# Mutational analysis of a minibinder against a Bacteroidota ECF-type sigma factor

Target, an RNA polymerase ECF-type sigma factor: MLEYSTLSDAELTVLLKLGDRTAYTEIYHRYKFVLHNHAWNKTRNREEAQDAIQEVFAMLWAKREQLSLETNLAGYLYTSVRNHILNQIVRKEVQTKYINSIHQFAEEEPVVTDYRARENQLKQLIEKEIAALPPRMRLVFELSRKSHLTHKEIAEQLGTSEQTIKKQMTNTLRVLRVKLGLFVYVFFLFYR

Starting minibinder: MFSIKFKIFLYFFFRILGDDDDDELLEEVLSTPEGREMYSKISKQLKSEEGEEEALMELLRFLD

The two are predicted to dock like this:
Amino acid sequence: MLEYSTLSDAELTVLLKLGDRTAYTEIYHRYKFVLHNHAWNKTRNREEAQDAIQEVFAMLWAKREQLSLETNLAGYLYTSVRNHILNQIVRKEVQTKYINSIHQFAEEEPVVTDYRARENQLKQLIEKEIAALPPRMRLVFELSRKSHLTHKEIAEQLGTSEQTIKKQMTNTLRVLRVKLGLFVYVFFLFYR
Amino acid sequence: MFSIKFKIFLYFFFRILGDDDDDELLEEVLSTPEGREMYSKISKQLKSEEGEEEALMELLRFLD
């Protein structure tokens, strides 16, 4: 009996491309829990995390013949999960909190064909999201971005510890990373 | 066409999201001195979570 658990990712990929369902099942078991934890950390929603994993593995099987033999299987799976989660966020955010910003953006420049004008629209949307940050997050962020202060200098100016500023900056950049990523991705999809 | 500055921004912003599959943008970025300089800087920063946060700040300043 072939011990699939001892096969490398590259060996499993070869077998997967040949339609070997046992290789597919081994890849699933090898990565299921790690990918689920990744998806859970991004979504904080058990059903959405489970849906992402199921969809990624369904697509792995469906598109198995298109895989390169040089594919980094772990990287492919992590990227696929991330892309699925980002698409879920795009659908939710477009329909909920940020729909007005996107509609206003499109309305203000509906007849412009100049890519420079489109660049300025995206810049304005980014600045609007920064301005919409909670006041303390925005203050800390702008002191670093515009005034080029170190975390220590910000802490001294605001009367708090450097560690507190570091945590606040990390939280702010994490929030901006998600929100701006969503807008840039949606913008690219709608204005290509 | 988007300006080269804006293409550099888009490429690295997508890369910070953990996806570096856009070879067409990469070729355009690396065709310019500004793009090559940013590629070297950001690639070093993207080796850690703290570096990813610094890279995002760098890109937002670059867009200014």

The site was a largely helical target surface, with hydrophobic residues interspersed among charged ones. On binder helix 1, Phe6, Phe9, Phe13 and Phe14 covered target residues including Leu122, Ile126, Val184 and Phe188. On binder helix 4, Leu56, Met57 and Leu60 lay against a patch containing target Phe141, Met169 and Leu173. Binder Glu52 and Asp64 formed salt bridges with target Arg177 and Arg145, respectively.

All structures and binding effects were computed, not measured. Each trial was compared with the parent, the best design up to that point.

## Trial 1: Glu37Ala

The Glu37Ala variant was predicted to perform on par with the parent and was not retained. Neither side chain made a lasting target contact from this position on helix 3, which probably explains why removing the charge mattered little.

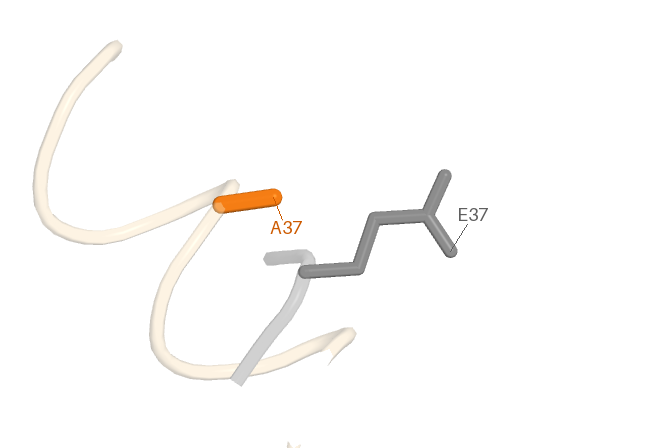
Glu37Ala, with the old side chain in gray and the new in orange; target residues, blue in other close-ups, are too distant to appear. Only one of the repeated predictions is pictured each time, with dashes for its possible hydrogen bonds; the text counts only contacts that most of the models share.

## Trial 2: Leu56Phe

Leu56Phe left the binder's modelled grip unchanged and was set aside. On helix 4, phenylalanine preserved leucine's packing against target Leu173 and Arg177 and also reached Leu176. Binder Arg61 gained a hydrogen bond to the target Arg145 backbone, while binder Leu60 lost contact with target Leu180. The patch apparently accommodated a larger hydrophobic group without rewarding it.

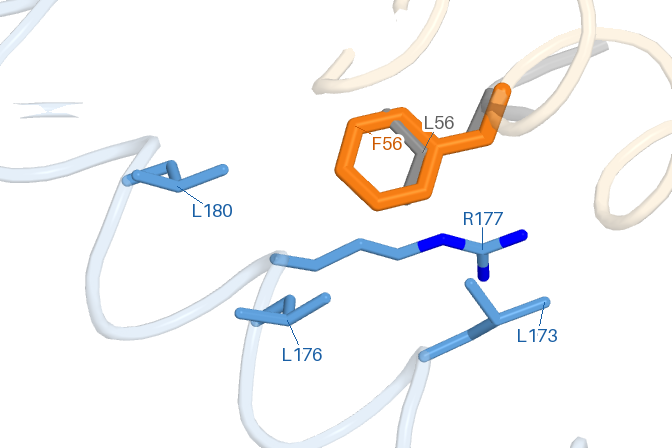
Leu56Phe beside target Leu173, Leu176, Arg177 and Leu180.

## Trial 3: Leu60Lys

Per the model, Leu60Lys probably lowered affinity sharply, and it was rejected. Leucine on helix 4 had rested against target Phe141 and Leu180, with its backbone hydrogen-bonded to Arg145. The variant could not be placed reliably, plausibly because burying a charge in this hydrophobic patch was costly.

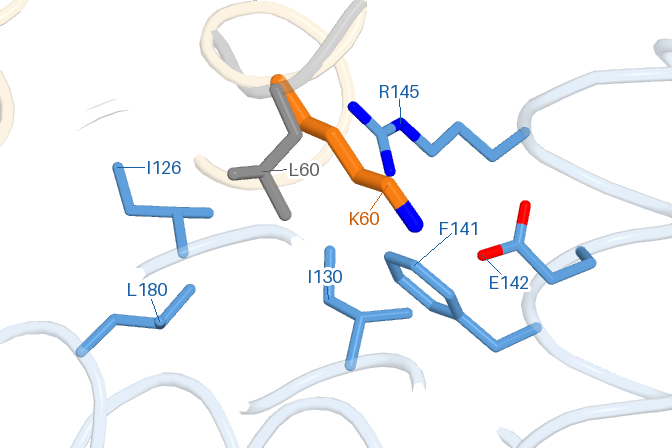
Leu60Lys overlaid on the parent's pose, near target Phe141, Arg145 and Leu180.

## Trial 4: Glu52Lys

Predicted binding improved after Glu52Lys, and the variant became the parent. The charge reversal on helix 4 removed a salt bridge to target Arg177, and lysine packed against that arginine despite their like charges. Binder Glu49 took over the bridge, binder Glu53 and Leu56 gained packing with target Arg174 and Leu176, respectively, and binder Leu60 lost target Leu180. The benefit may have come from this wider rearrangement, since local charge alone would suggest a penalty.

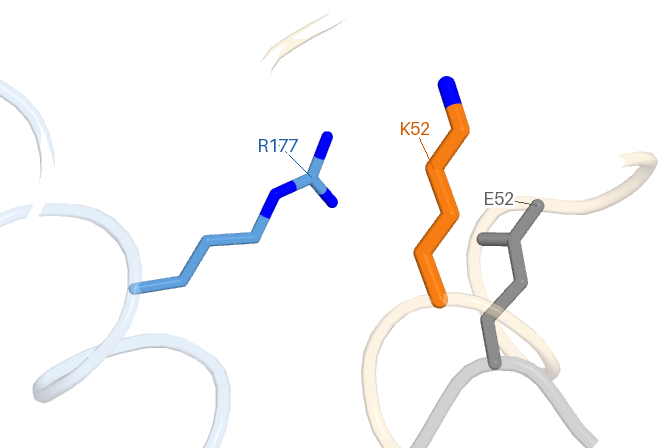
Glu52Lys beside target Arg177.

## Trial 5: Leu60Lys with Lys52 present

With Leu60Lys introduced into the new parent, modelled engagement faded markedly, and the mutation was again discarded. Leucine had still contacted target Phe141, whereas the variant had no dependable binding position. The repeated result suggested a need for a nonpolar side chain here.

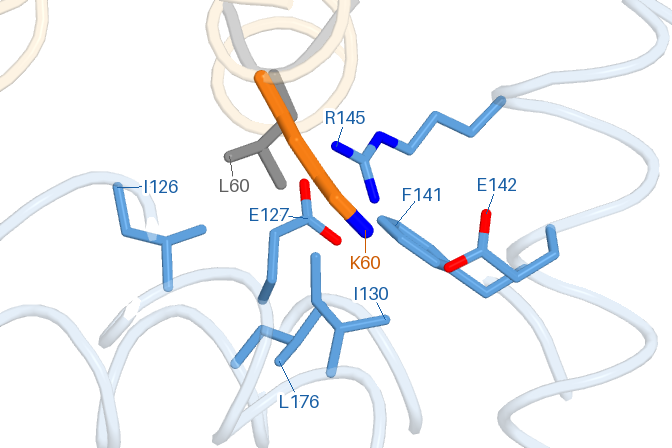
Leu60Lys overlaid on the parent's pose, near target Ile126, Phe141 and Leu176.

## Trial 6: Glu49Asp

The Glu49Asp variant matched the parent in predicted binding and was not kept. The shorter acid on helix 4 only grazed target Arg177, so glutamate's salt bridge to it appeared dispensable.

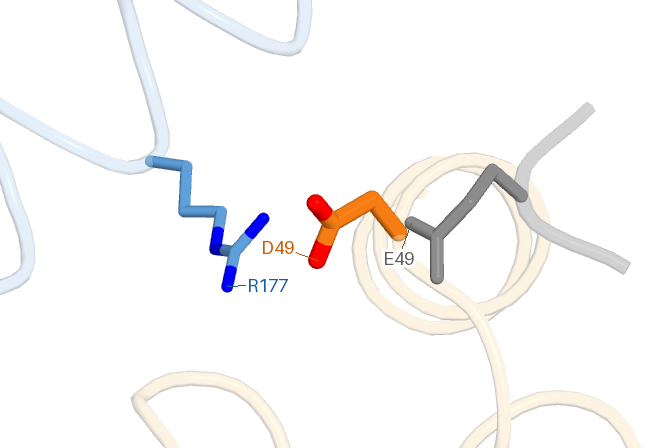
Glu49Asp beside target Arg177.

## Trial 7: Met1Ile

Met1Ile kept the computed grip as it was, and the parent stood. Both N-terminal residues merely brushed target Tyr115. Binder Phe2, Lys52 and Glu53 lost packing against target Tyr115, Arg177 and Arg174, respectively, at no evident cost.

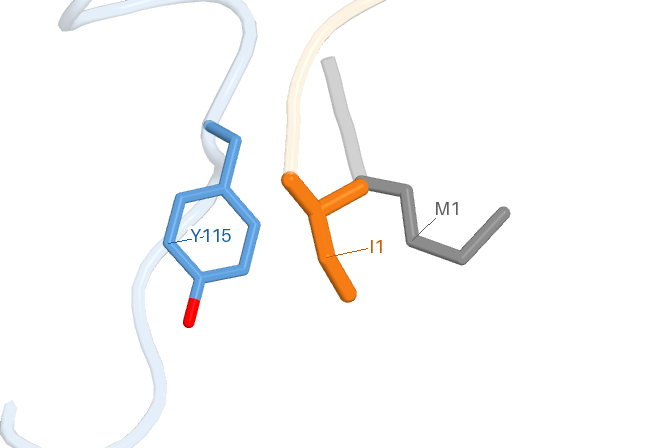
Met1Ile beside target Tyr115.

## Trial 8: Leu17Gln

According to the model, Leu17Gln probably boosted affinity, and it was carried forward. Leucine on helix 1 had lain against target Gly181, whereas glutamine hydrogen-bonded to the target Arg177 backbone. Binder Glu50 also gained a salt bridge to target Lys166, and binder Phe2 lost contact with target Tyr115. A polar amide may have suited the surroundings of Arg177 better than a hydrocarbon did.

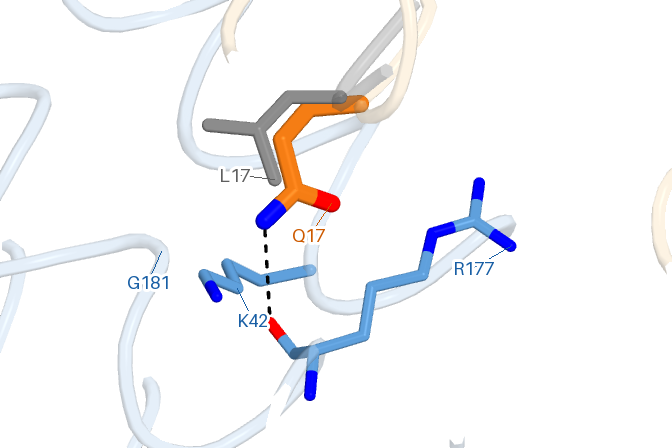
Leu17Gln with target Lys42, Arg177 and Gly181.

## Trial 9: Asp20His

Predicted binding remained comparable after Asp20His, which was not adopted. The loop aspartate had no persistent target partner, and histidine only skimmed target Asn41. Binder Gln17 gained a hydrogen bond to target Arg177, while binder Glu50 lost its bridge to target Lys166.

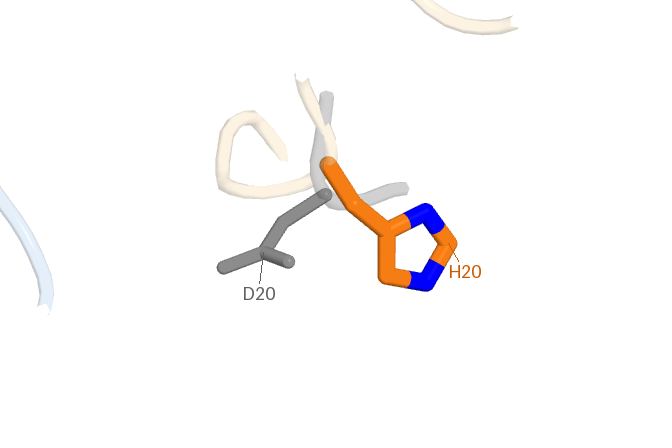
Asp20His, with no target residue near enough to be drawn.

## Trial 10: Leu56Glu

The Leu56Glu variant's expected engagement fell steeply, and it was rejected. Leucine had nestled against target Leu173, Leu176 and Arg177. The variant adopted a different pose, in which glutamate formed a salt bridge with target Arg177 and contacted Tyr185. Together with the tolerance of phenylalanine, this suggested that an ion pair could not replace hydrophobic packing here.

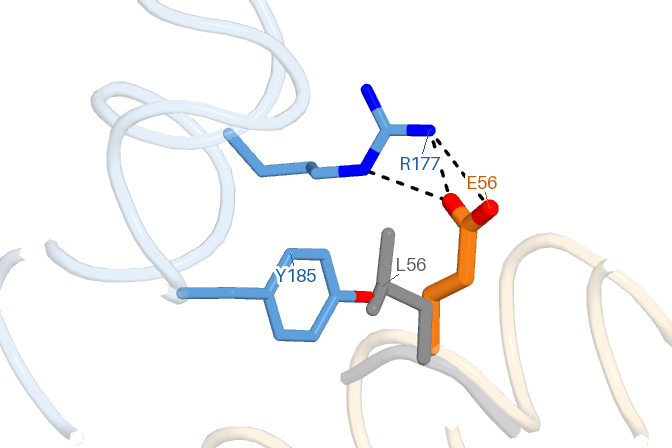
Leu56Glu with target Arg177 and Tyr185, the parent overlaid on the new pose.

## Trial 11: Asp22Glu

The Asp22Glu variant was computed to perform much like the parent, which was retained. This loop position exchanged a salt bridge with target Arg192 for one with target Arg82, so either acid seemed able to find a basic partner.

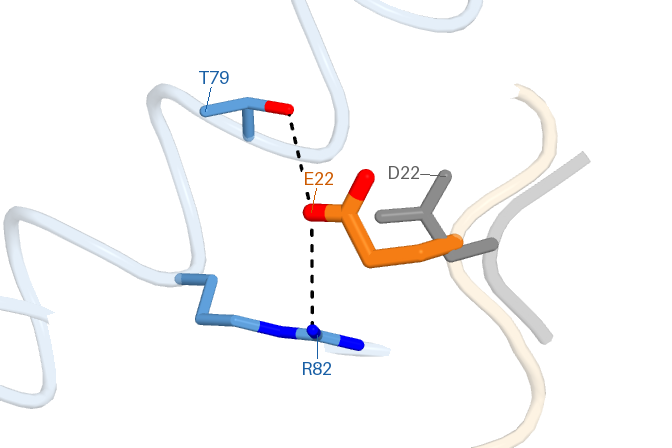
Asp22Glu with target Thr79 and Arg82, the parent overlaid on the new pose.

## Trial 12: Gln17Asn

Gln17Asn left the predicted grip about the same, and glutamine stayed. The shorter amide lost the hydrogen bond to the target Arg177 backbone, making only glancing contact with Arg177 and Gly181. Binder Leu25 gained packing against target Phe188, and binder Glu50 lost its bridge. Polarity at position 17, or simply removing leucine, may therefore have mattered more than that particular hydrogen bond.

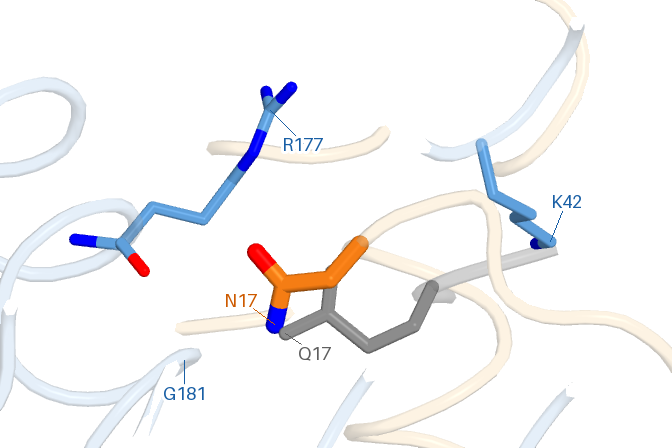
Gln17Asn with target Lys42, Arg177 and Gly181.

## Trial 13: Phe2Trp

Per the model, Phe2Trp probably did not alter affinity, and it was dropped. In the N-terminal loop, tryptophan maintained contact with target Glu119 and Phe187 and added Leu122, while binder Glu50 lost its bridge. The extra aromatic surface offered no apparent net advantage.

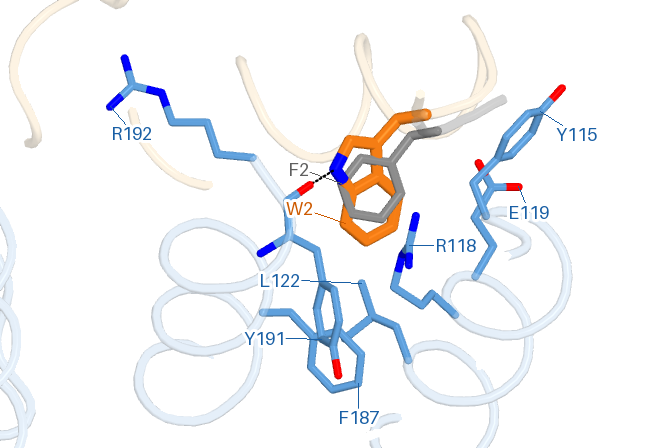
Phe2Trp among target residues including Glu119, Leu122 and Phe187.

## Trial 14: Ile16Tyr

Modelled binding deteriorated severely after Ile16Tyr, which was rejected. Tyrosine on helix 1 still lay against target Arg177, but isoleucine's backbone hydrogen bond to that residue was gone. Binder Glu49 lost its bridge to Arg177, binder Lys52 no longer lay near it, and binder Glu53 traded a bridge with target Arg174 for contacts with target Thr170. The bulky ring may have disturbed the fit around Arg177.

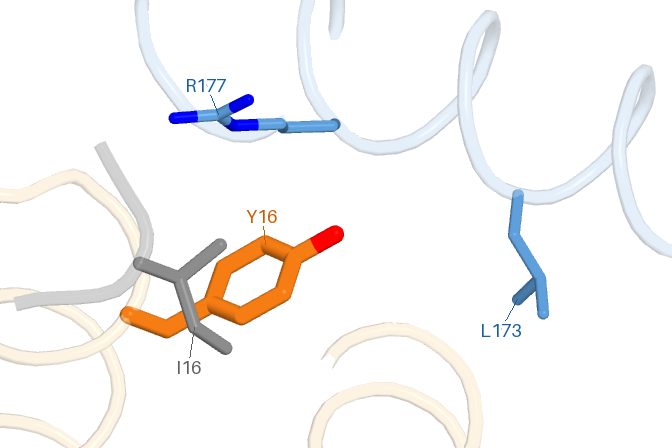
Ile16Tyr beside target Leu173 and Arg177.

## Trial 15: Glu53Tyr and Asp64Gln

With Glu53Tyr and Asp64Gln together, predicted engagement weakened greatly, and neither was kept. Glu53 on helix 4 had contacted target Leu173 and paired with Arg174. The C-terminal Asp64 had bridged target Arg145 and Lys146, despite lying near target Glu127. The variant had no reliable binding arrangement. Lost charge pairing or added bulk could have been responsible, but neither mutation was tested alone.

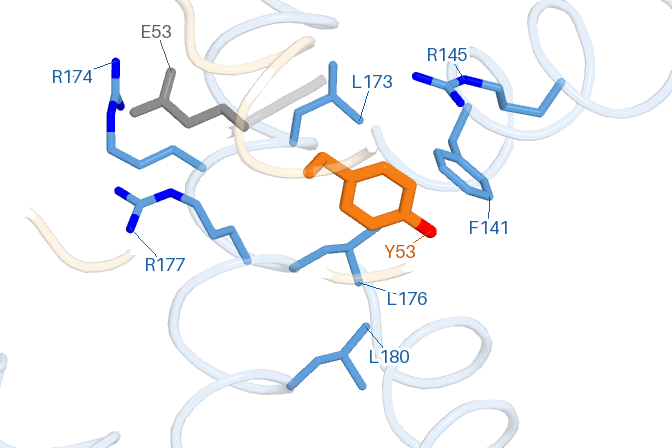
Glu53Tyr with target residues including Leu173, Arg174 and Arg177.

## Trial 16: Met1Ser and Leu10Phe

The variant carrying Met1Ser and Leu10Phe was predicted to perform far better than the parent and replaced it. Serine preserved methionine's backbone hydrogen bond to target Arg118. On helix 1, leucine had scarcely reached target Val184, whereas phenylalanine packed against Leu122, Val184 and Phe188. Binder Leu25 also met target Phe188, while binder Glu50 and Leu63 lost contact with target Lys166 and Lys123, respectively. Better filling of a hydrophobic space was a plausible explanation, although the two mutations' contributions were not separated.

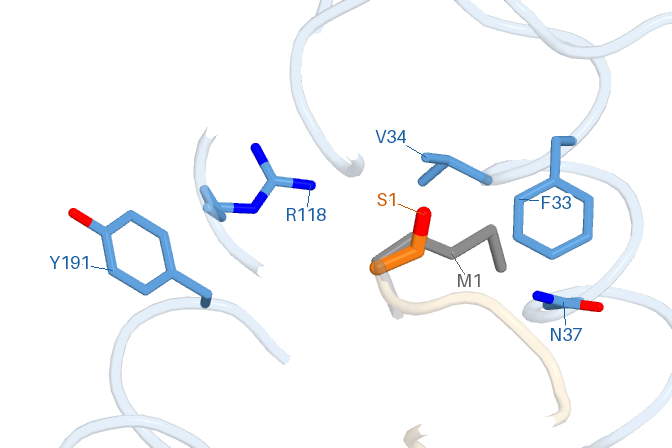
Met1Ser with target residues including Arg118 and Tyr191, the parent overlaid on the new pose.

## Trial 17: Gln45Leu and Glu50Asp

Gln45Leu and Glu50Asp together left the modelled grip unchanged and were not retained. Position 45 on helix 3 remained without a stable target contact. On helix 4, Asp50 bridged target Arg174, where glutamate had lacked a steady partner. Target Arg177 gained a bridge to binder Glu53 but lost its bonds to binder Glu49 and the Ile16 backbone, suggesting that these polar contacts were interchangeable.

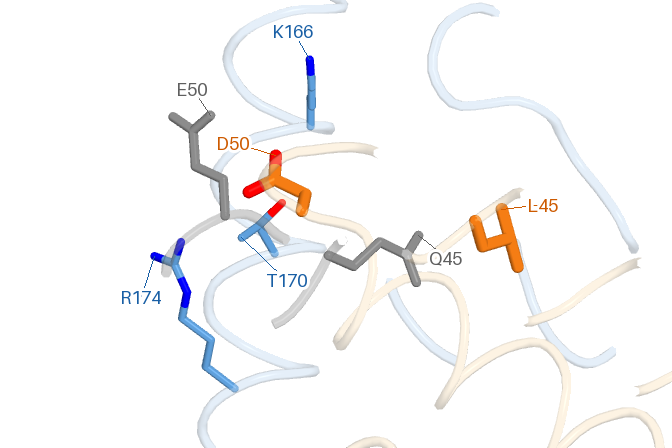
Glu50Asp and Gln45Leu with target Lys166, Thr170 and Arg174.

## Trial 18: Arg61Lys

In the model, Arg61Lys probably had little effect on affinity, and the parent was kept. Lysine on helix 4 still rested against target Arg145 but lacked arginine's hydrogen bonds to target Ser144, which thus appeared to contribute little.

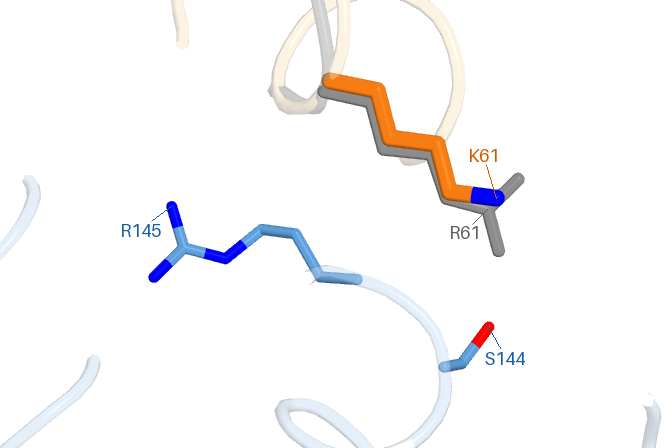
Arg61Lys with target Ser144 and Arg145, the parent overlaid on the new pose.

## Final design

The best design came from trial 16 and carried Met1Ser, Leu10Phe, Leu17Gln and Glu52Lys. It was predicted to bind far better than the starting design, with a confidently modelled interface.

Final sequence: SFSIKFKIFFYFFFRIQGDDDDDELLEEVLSTPEGREMYSKISKQLKSEEGKEEALMELLRFLD

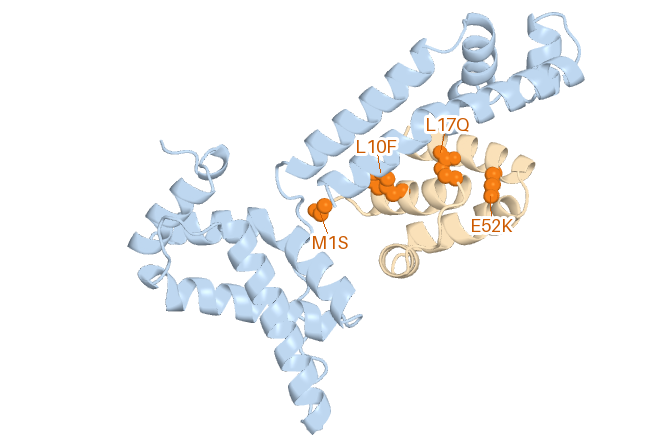
The final complex, with the target in pale blue, the binder in pale orange and the mutated side chains as orange spheres.

## What the predictions favored

The predictions favored hydrophobic faces on binder helices 1 and 4. Phenylalanines at binder positions 6, 9, 10, 13 and 14, joined by an aromatic residue at position 2, covered the target surface around Leu122, Ile126, Val184 and Phe188. The large gain came when Phe10 entered alongside Ser1. Binder Leu56, Met57 and Leu60 covered the patch around target Phe141 and Leu173, with phenylalanine also acceptable at position 56.

Near target Arg177, the model preferred isoleucine to tyrosine at binder position 16, an amide to leucine at 17, and lysine to glutamate at 52. Many individual salt bridges and hydrogen bonds came and went with little predicted effect. The changes to avoid were a charge at binder position 56 or 60, a bulky ring at 16, and the combined replacement of the acids at 53 and 64, which faced basic target residues.